A phenylalanine on a strand of the target, a rhodanese domain-containing protein from Basidiomycota, marks a site that also takes in the N-terminal loop and a positively charged helix.

Target sequence: MSLTPVFRFINAEEMATIIKANPEGAGKEWAVVDVRDDDFAGGNIVGALNYPSETLLAKIDELVKRMEGVPKIVFHCALSQVRGPKSARRYAEARSLLLKDAPPQDILVLRDGFSGFQSRYRNDKQLVEKFNKYYHD

Starting design, a 76-residue minibinder: QLYLANPDAEMYYDNGKVWIFLKKKNADKLYKKSKKIFKKYGYDVKRDEDDDLFVLISYNVTEKDFIKIAKEVLSN

The two are predicted to dock like this:
């Protein structure tokens, strides 16, 4: 039983800081797991891995192993109200069962999801890729 | 953000939103208890249906109310 939360929330500025501290760091120093499904098509955070929430459980062990040595993993969906937090919690549980001696990992949820992130950073190509404003305006 | 937990459940608070994650069976019991307690403070609780992870969600909850609610929900 854990006395501390298995994930925590970060805001858009914190996410931007993480990326810009290591711009080539996707999959190494940090990872972004975007659990959107059809709504992924309107753009994404640079380097984001798309694991649609409805299929995430089937791929959770693969994701855990893939991310074993990555210090920060960030989950989000469109608004990070339901799919994002659930995915982070599922990931944290799977990681604890699968990896007994794994390095420490910050399991994070991006507050307000891609909707919040793109509203601030949609024009910053260091942070957002494949952006299509007609999905968001 | 705030976090409280017991052996049966965890409760997260962030920016007016509350998530309750179930650690054990008894989702119906937890839901009924949570709904009664949240309603006492003027809030609704919704279930998000999922095969293996039950999540109860509430919105527009103040930090002050969350602390009181979580202590009641997580008490025996």
């Amino acid at each position: 039983m854990s006395l501390t939360p298995v994930f925590r929330f970060i805001n858009a500025e914190e996410m931007a800081t993480i990326i810009k501290a290591n711009p080539e760091g996707a999959g190494k120093e940090w990872a972004v797991v975007d659990v959107r499904d059809d709504d992924f098509a309107g753009g994404n955070i640079v380097g984001a891995l798309n694991y649609p929430s409805e299929t995430l459980l089937a791929k959770i062990d693969e994701l855990v192993k893939r991310m074993e040595g990555v210090p920060k993993i960030v989950f989000h969906c469109a608004l990070s109200q339901v799919r994002g937090p659930k995915s982070a919690r599922r990931y944290a549980e799977a990681r604890s069962l699968l990896l007994k001696d794994a390095p420490p990992q910050d399991i994070l949820v991006l507050r307000d999801g891609f909707s919040g992130f793109q509203s601030r950073y949609r024009n910053d190509k260091q942070l957002v890729e494949k952006f299509n404003k007609y999905y968001h305006d | 953000q705030l976090y409280l937990a017991n052996p049966d459940a965890e409760m997260y608070y962030d920016n007016g939103k509350v998530w309750i994650f179930l650690k054990k069976k008894n989702a119906d019991k937890l839901y009924k208890k949570s709904k009664k307690i949240f309603k006492k403070y003027g809030y609704d609780v919704k279930r998000d249906e999922d095969d293996d992870l039950f999540v109860l969600i509430s919105y527009n909850v103040t930090e002050k109310d969350f602390i009181k609610i979580a202590k009641e929900v997580l008490s025996n």

All structures and binding effects described here come from computation rather than experiment. Each mutant is compared with its parent, the best design so far, and every change is in the binder.

How does a mutant with N6L, E49N, D50E and D52Q fare?

Result: It is predicted to impair binding. The binder's loop residues Asp50 and Asp52 form salt bridges with target Lys86 and Arg90, respectively. Glu50 makes a backbone hydrogen bond instead, and Gln52 only grazes Arg90. Binder positions 6 and 49 hardly meet the target, so the lost bridges are the likelier cause.

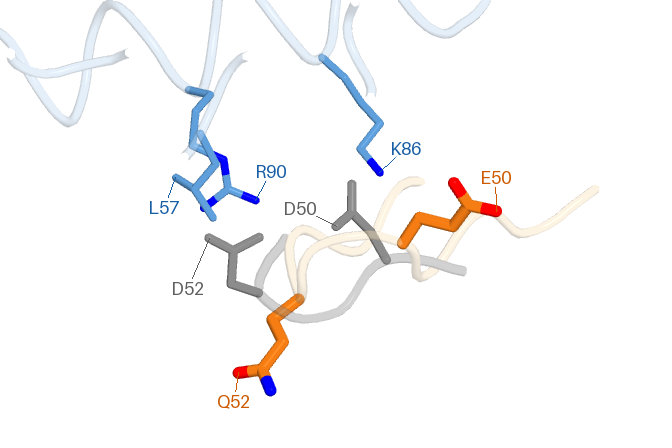
D50E and D52Q near target Lys86 and Arg90, with old side chains gray, new ones orange and target residues blue. In every panel, a dashed line is a polar contact in that particular model; the text counts only contacts that most of the models share.

What do Y3I, E10G and K23R do?

Result: Together they are predicted to impair binding. On the binder's first strand, Ile3 keeps tyrosine's contact with target Pro5 and gains a backbone hydrogen bond to Leu3, but loses Thr4. On the second, Gly10 gives up the salt bridge to target Arg89, while binder Tyr12 loses its hold on target Pro5 and Val6. Any of these losses may contribute.

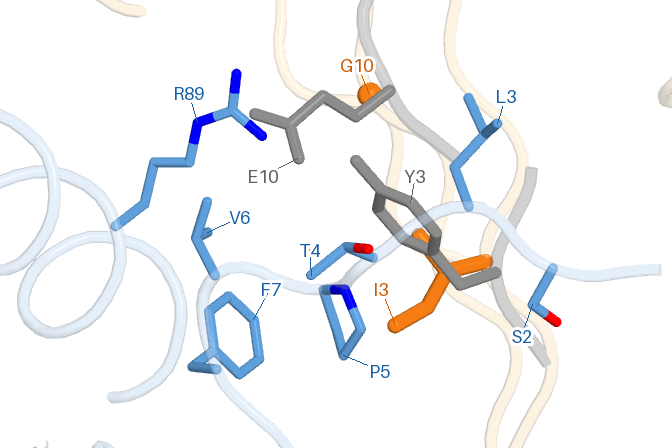
Y3I and E10G with target Leu3, Thr4, Pro5 and Arg89.

What happens with Q1W and Y12E?

Result: The pair is predicted to impair binding severely, leaving no reliable placement for the binder. In the parent, Gln1 and Tyr12 hydrogen-bond to the target backbone at Phe9 and Val6, and Tyr12 rests against target Pro5 and Phe7. A charged glutamate probably suits that nonpolar patch poorly, though Trp1 may share the blame.

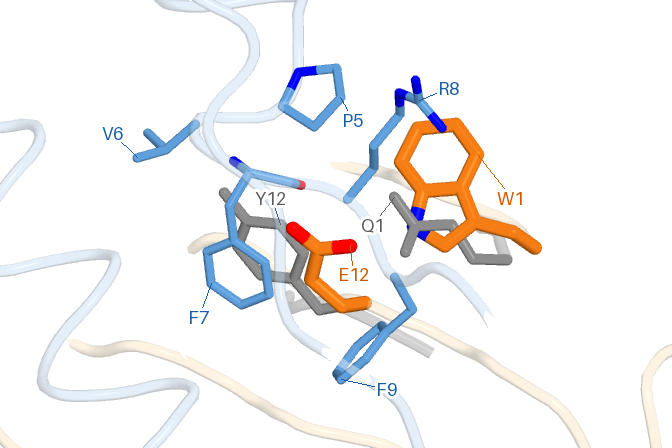
Q1W and Y12E along target Pro5 through Phe9.

How about Y12V, D14T, N15D and W19Q?

Result: Predicted binding is greatly impaired, and the binder's position becomes uncertain. The mutant removes the Tyr12 ring, Asp14's salt bridge to target Arg111, and the third-strand Trp19 that covers target Phe9, Gln81 and Pro85. Smaller side chains plausibly leave this surface uncovered.

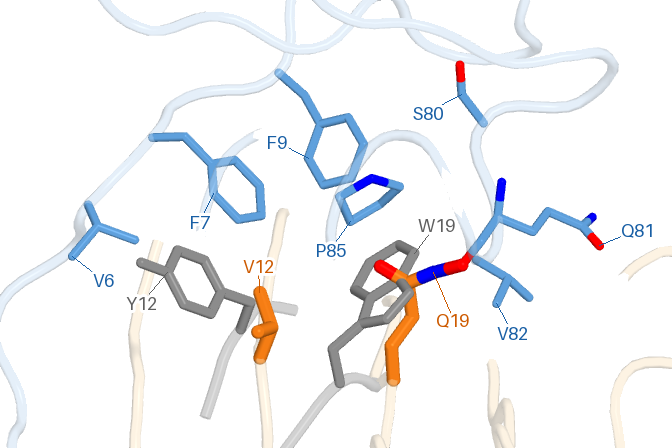
W19Q and Y12V with target Phe7, Phe9, Gln81 and Pro85.

What is the effect of D48L and D52V?

Result: These loop changes are predicted to impair binding. Binder Leu48 still touches target Val82 but cannot replace aspartate's salt bridge to Lys86. Binder positions 52 and 53 also lose contact with target Arg90. The basic helix seems to prefer acidic partners in this loop.

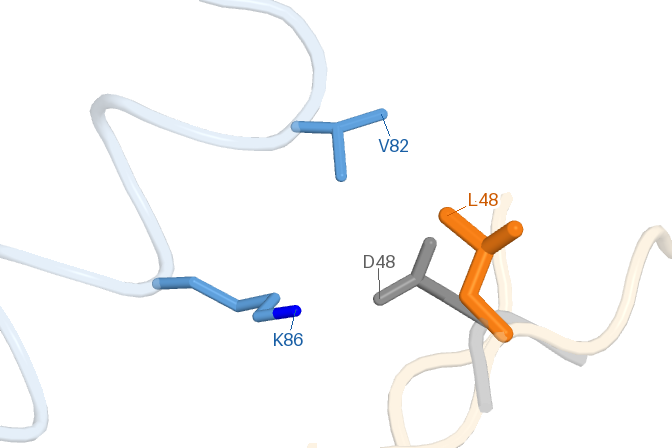
D48L beside target Val82 and Lys86.

Where do Q1W, Y12L, W19H and F21V lead?

Result: The mutant is predicted to impair binding sharply, with no dependable bound arrangement. The parent's Tyr12, Trp19 and Phe21 form an aromatic face against target Pro5, Phe7, Phe9 and Pro85. Shrinking them together probably spoils the fit, although no single change is isolated.

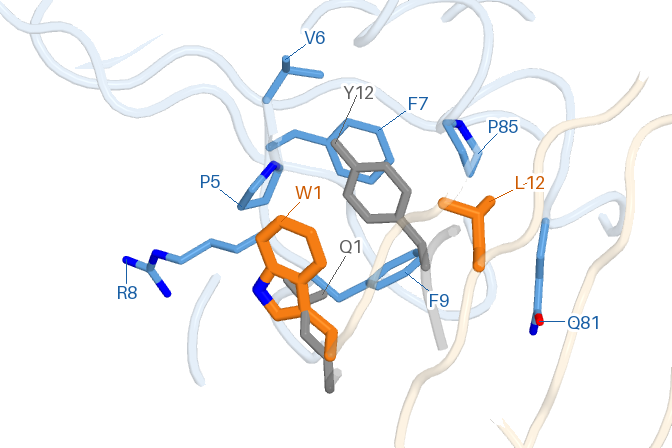
Q1W and Y12L with target Pro5, Phe7, Arg8 and Phe9.

What follows from F21Q and L53Y?

Result: A large impairment of binding is predicted. Binder Phe21 lies against target Phe7, Pro85, Lys86 and Arg89, whereas Gln21 keeps only Arg89. Binder Trp19 also trades its packing against target Phe9 and Gln81 for Phe7. Since the new Tyr53 still meets target Arg90, the missing ring at 21 is the stronger suspect.

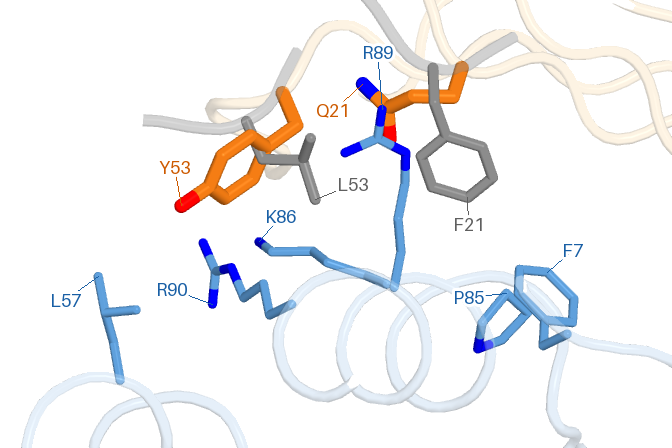
F21Q and L53Y with target Phe7, Pro85, Lys86, Arg89 and Arg90.

How does the parent respond to E10Q, D14E and L53E?

Result: The changes are predicted to impair binding greatly. Binder Gln10 loses the salt bridge to target Arg89, and binder Phe21 slips off target Lys86. The new Glu53 bridges to Arg89 but abandons leucine's contact with target Arg90, while binder Glu14 still pairs with target Arg111. These exchanges do not fully explain so large an effect.

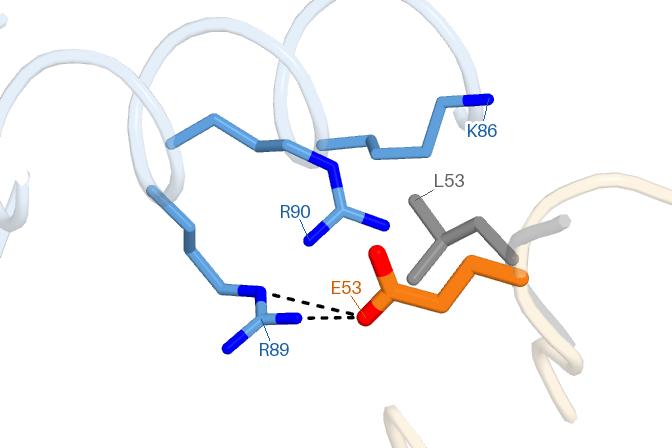
L53E near target Lys86, Arg89 and Arg90, with the old binder overlaid on the new pose.

What about Q1M, Y12S, D14W and D48W?

Result: Binding is predicted to be severely impaired, and no trustworthy complex emerges. Gone are the binder side chains that hydrogen-bond to the backbone of target Phe9 and Val6, along with the aspartates paired with Arg111 and Lys86. Added bulk apparently cannot stand in for them.

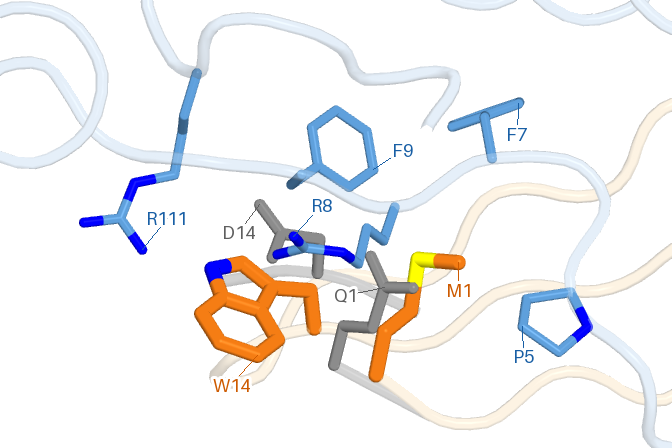
Q1M and D14W with target Arg8, Phe9 and Arg111.

What comes of P7D, K17T and W19Y?

Result: Predicted binding is essentially unchanged, so the parent stays. Like tryptophan, binder Tyr19 covers target Phe9, Gln81 and Pro85 and hydrogen-bonds to the Gln81 backbone, suggesting that either polar aromatic serves. Binder positions 7 and 17 have little or no contact before or after.

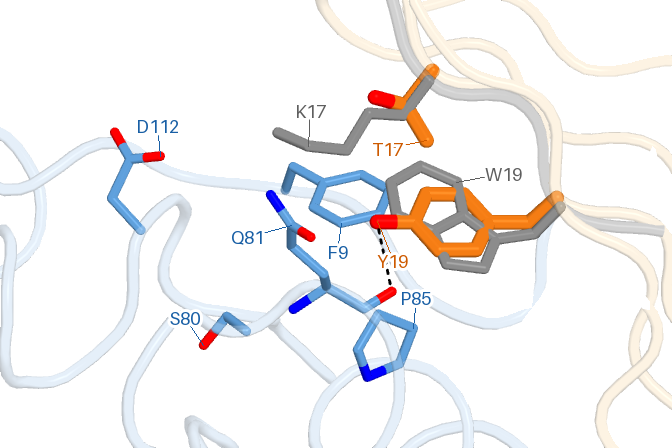
W19Y and K17T with target Phe9, Gln81, Pro85 and Asp112.

How does a mutant with L4M, W19Y and Y59F compare?

Result: It is predicted to improve binding and becomes the parent. Binder Tyr19 keeps tryptophan's contacts and adds a hydrogen bond to the backbone of target Ser80. In a binder loop, Phe59 settles against target Gln81, which tyrosine only brushes; binder Met4 makes no lasting contact. Because W19Y also appears in the preceding neutral mutant, the other changes may matter here.

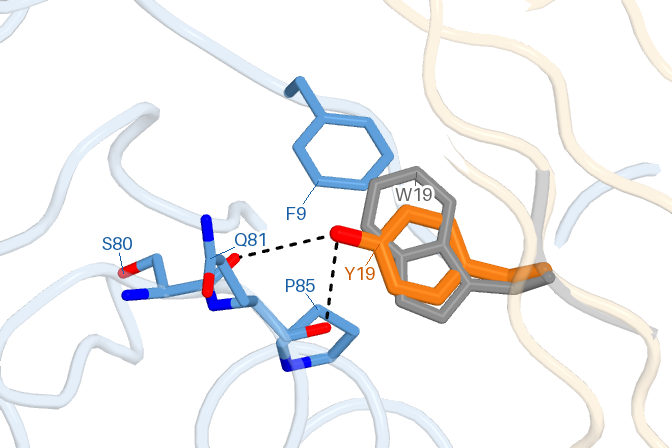
W19Y with target Phe9, Ser80, Gln81 and Pro85.

What happens with Y3F and K64E?

Result: The pair is predicted to improve binding and is carried forward. Binder Phe3 loses tyrosine's hydrogen bond to target Ser2 but stays against Leu3, Thr4 and Pro5, and binder Ala5 now meets target Leu3. The hydroxyl thus seems dispensable. Position 64, on a binder helix, makes no steady contact either way, so its share is unclear.

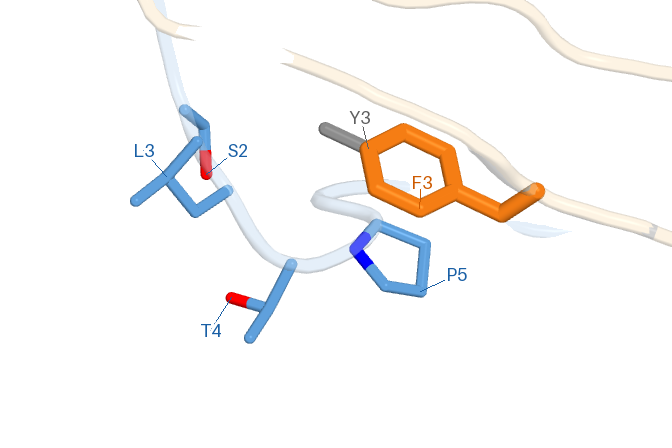
Y3F beside target Ser2 through Pro5.

What do F3E, D14P and D48G do?

Result: They are predicted to impair binding heavily, leaving the binder without a clear position. Binder Glu3 puts charge where a ring meets target Leu3 and Pro5, and the aspartates bridging to target Arg111 and Lys86 disappear. Proline may also distort the binder's second strand.

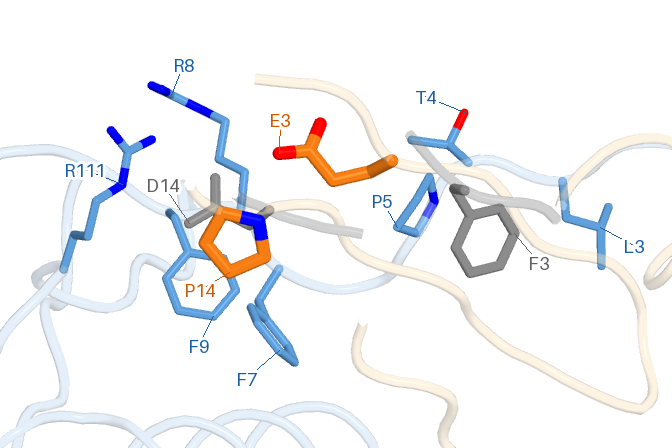
F3E and D14P with target Leu3, Pro5, Phe9 and Arg111.

And F3V with Y19E?

Result: Predicted binding is again greatly impaired, with no convincing docked structure. Binder Val3 offers less surface than phenylalanine to the target's N-terminal loop, and Glu19 substitutes a charge for the ring over target Phe9 and Pro85. Lost nonpolar packing is a likely explanation.

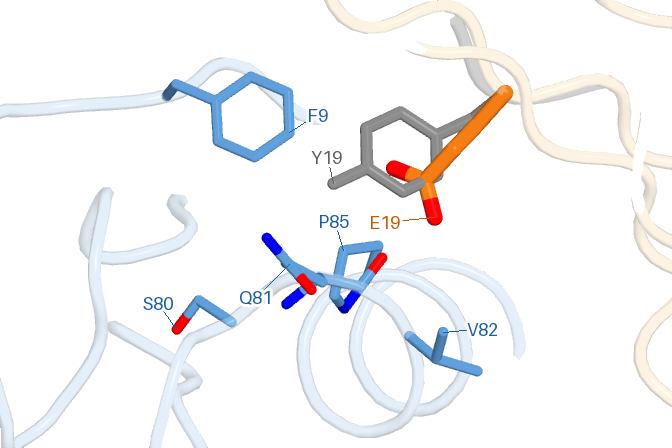
Y19E with target Phe9, Ser80, Gln81 and Pro85.

How do Q1Y, A9S, F21D and L53D fare?

Result: This mutant is predicted to impair binding drastically and cannot be placed reliably. The parent's Gln1 hydrogen-bonds to the backbone of target Phe7 and Phe9, its Phe21 meets Phe7, Pro85 and Arg89, and its Leu53 leans on Arg89 and Arg90. Despite the nearby positive charge, short aspartates probably cannot replace that packing.

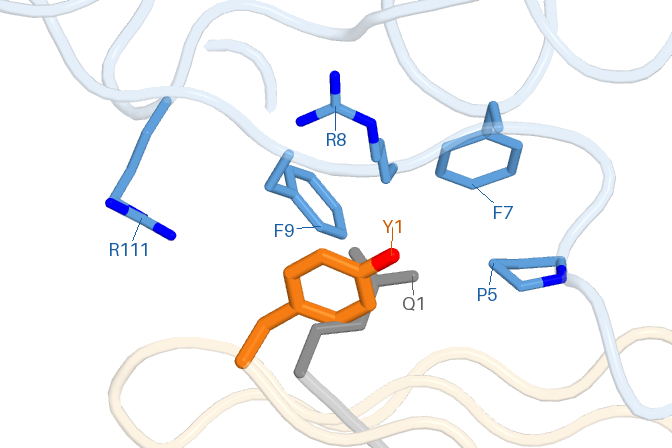
Q1Y with target Phe7, Arg8 and Phe9.

What is the effect of D14R and K23D?

Result: These charge reversals are predicted to impair binding strongly. Binder Arg14 gains a salt bridge to target Glu14 and a hydrogen bond to the Phe9 backbone, but puts positive charge beside target Arg111, aspartate's former partner. Repulsion may outweigh those gains. Binder Asp23 keeps contact with target Met1 but loses lysine's bridge to Glu93.

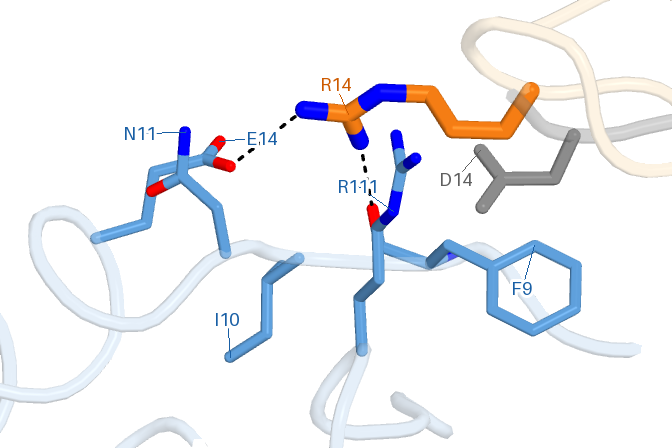
D14R with target Phe9, Glu14 and Arg111.

What follows from P7E, K17G, K23S and L56T?

Result: The mutant is predicted to improve binding, and its changes are kept. Binder Gly17 and Ser23 give up salt bridges to target Asp112 and Glu93, while Glu7 and Thr56 only skim the target. Elsewhere, binder Phe21 and Asp51 gain contact with target Lys86, and binder Phe54 with target Val82, though some packing and the hydrogen bond to target Ser80 are lost. The interface may resettle, but the contacts do not clearly explain the gain.

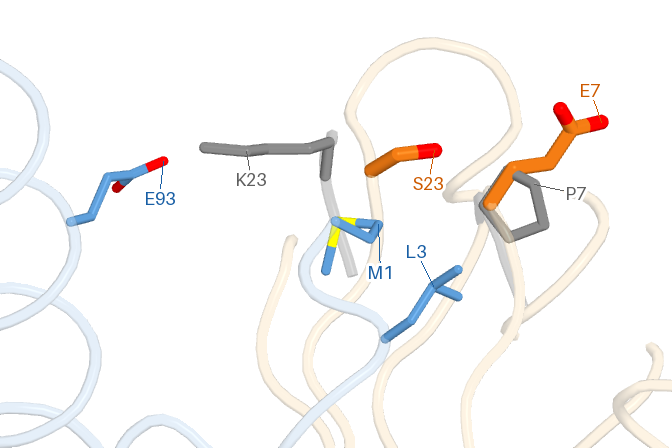
K23S and P7E with target Met1, Leu3 and Glu93.

This mutant is the best overall, with predicted binding far better than the start's. It carries Y3F, L4M, P7E, K17G, W19Y, K23S, L56T, Y59F and K64E.

Final sequence: QLFMANEDAEMYYDNGGVYIFLSKKNADKLYKKSKKIFKKYGYDVKRDEDDDLFVTISFNVTEEDFIKIAKEVLSN

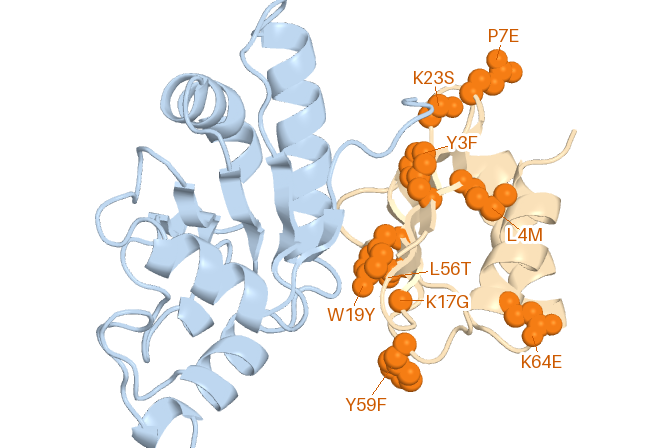
The final complex, with the target pale blue, the binder pale orange and side chains that differ from the start as orange spheres.

Although changes made in groups leave individual roles inferred, the predictions favor an aromatic face on the binder's strands. It has phenylalanine at 3 for target Leu3 through Pro5, tyrosine at 12 for Pro5 through Phe7, tyrosine or tryptophan at 19 for Phe9, Gln81 and Pro85, and phenylalanine at 21 between Phe7 and the helix.

Around that face, they favor binder Gln1 for hydrogen bonding to the target backbone, and acids opposite the target's basic residues: Glu10 for Arg89, Asp14 for Arg111, and aspartates in the 48–52 loop for Lys86 and Arg90. They disfavor small or charged replacements for the rings, stripping acids from that loop, and positive charge beside target Arg111.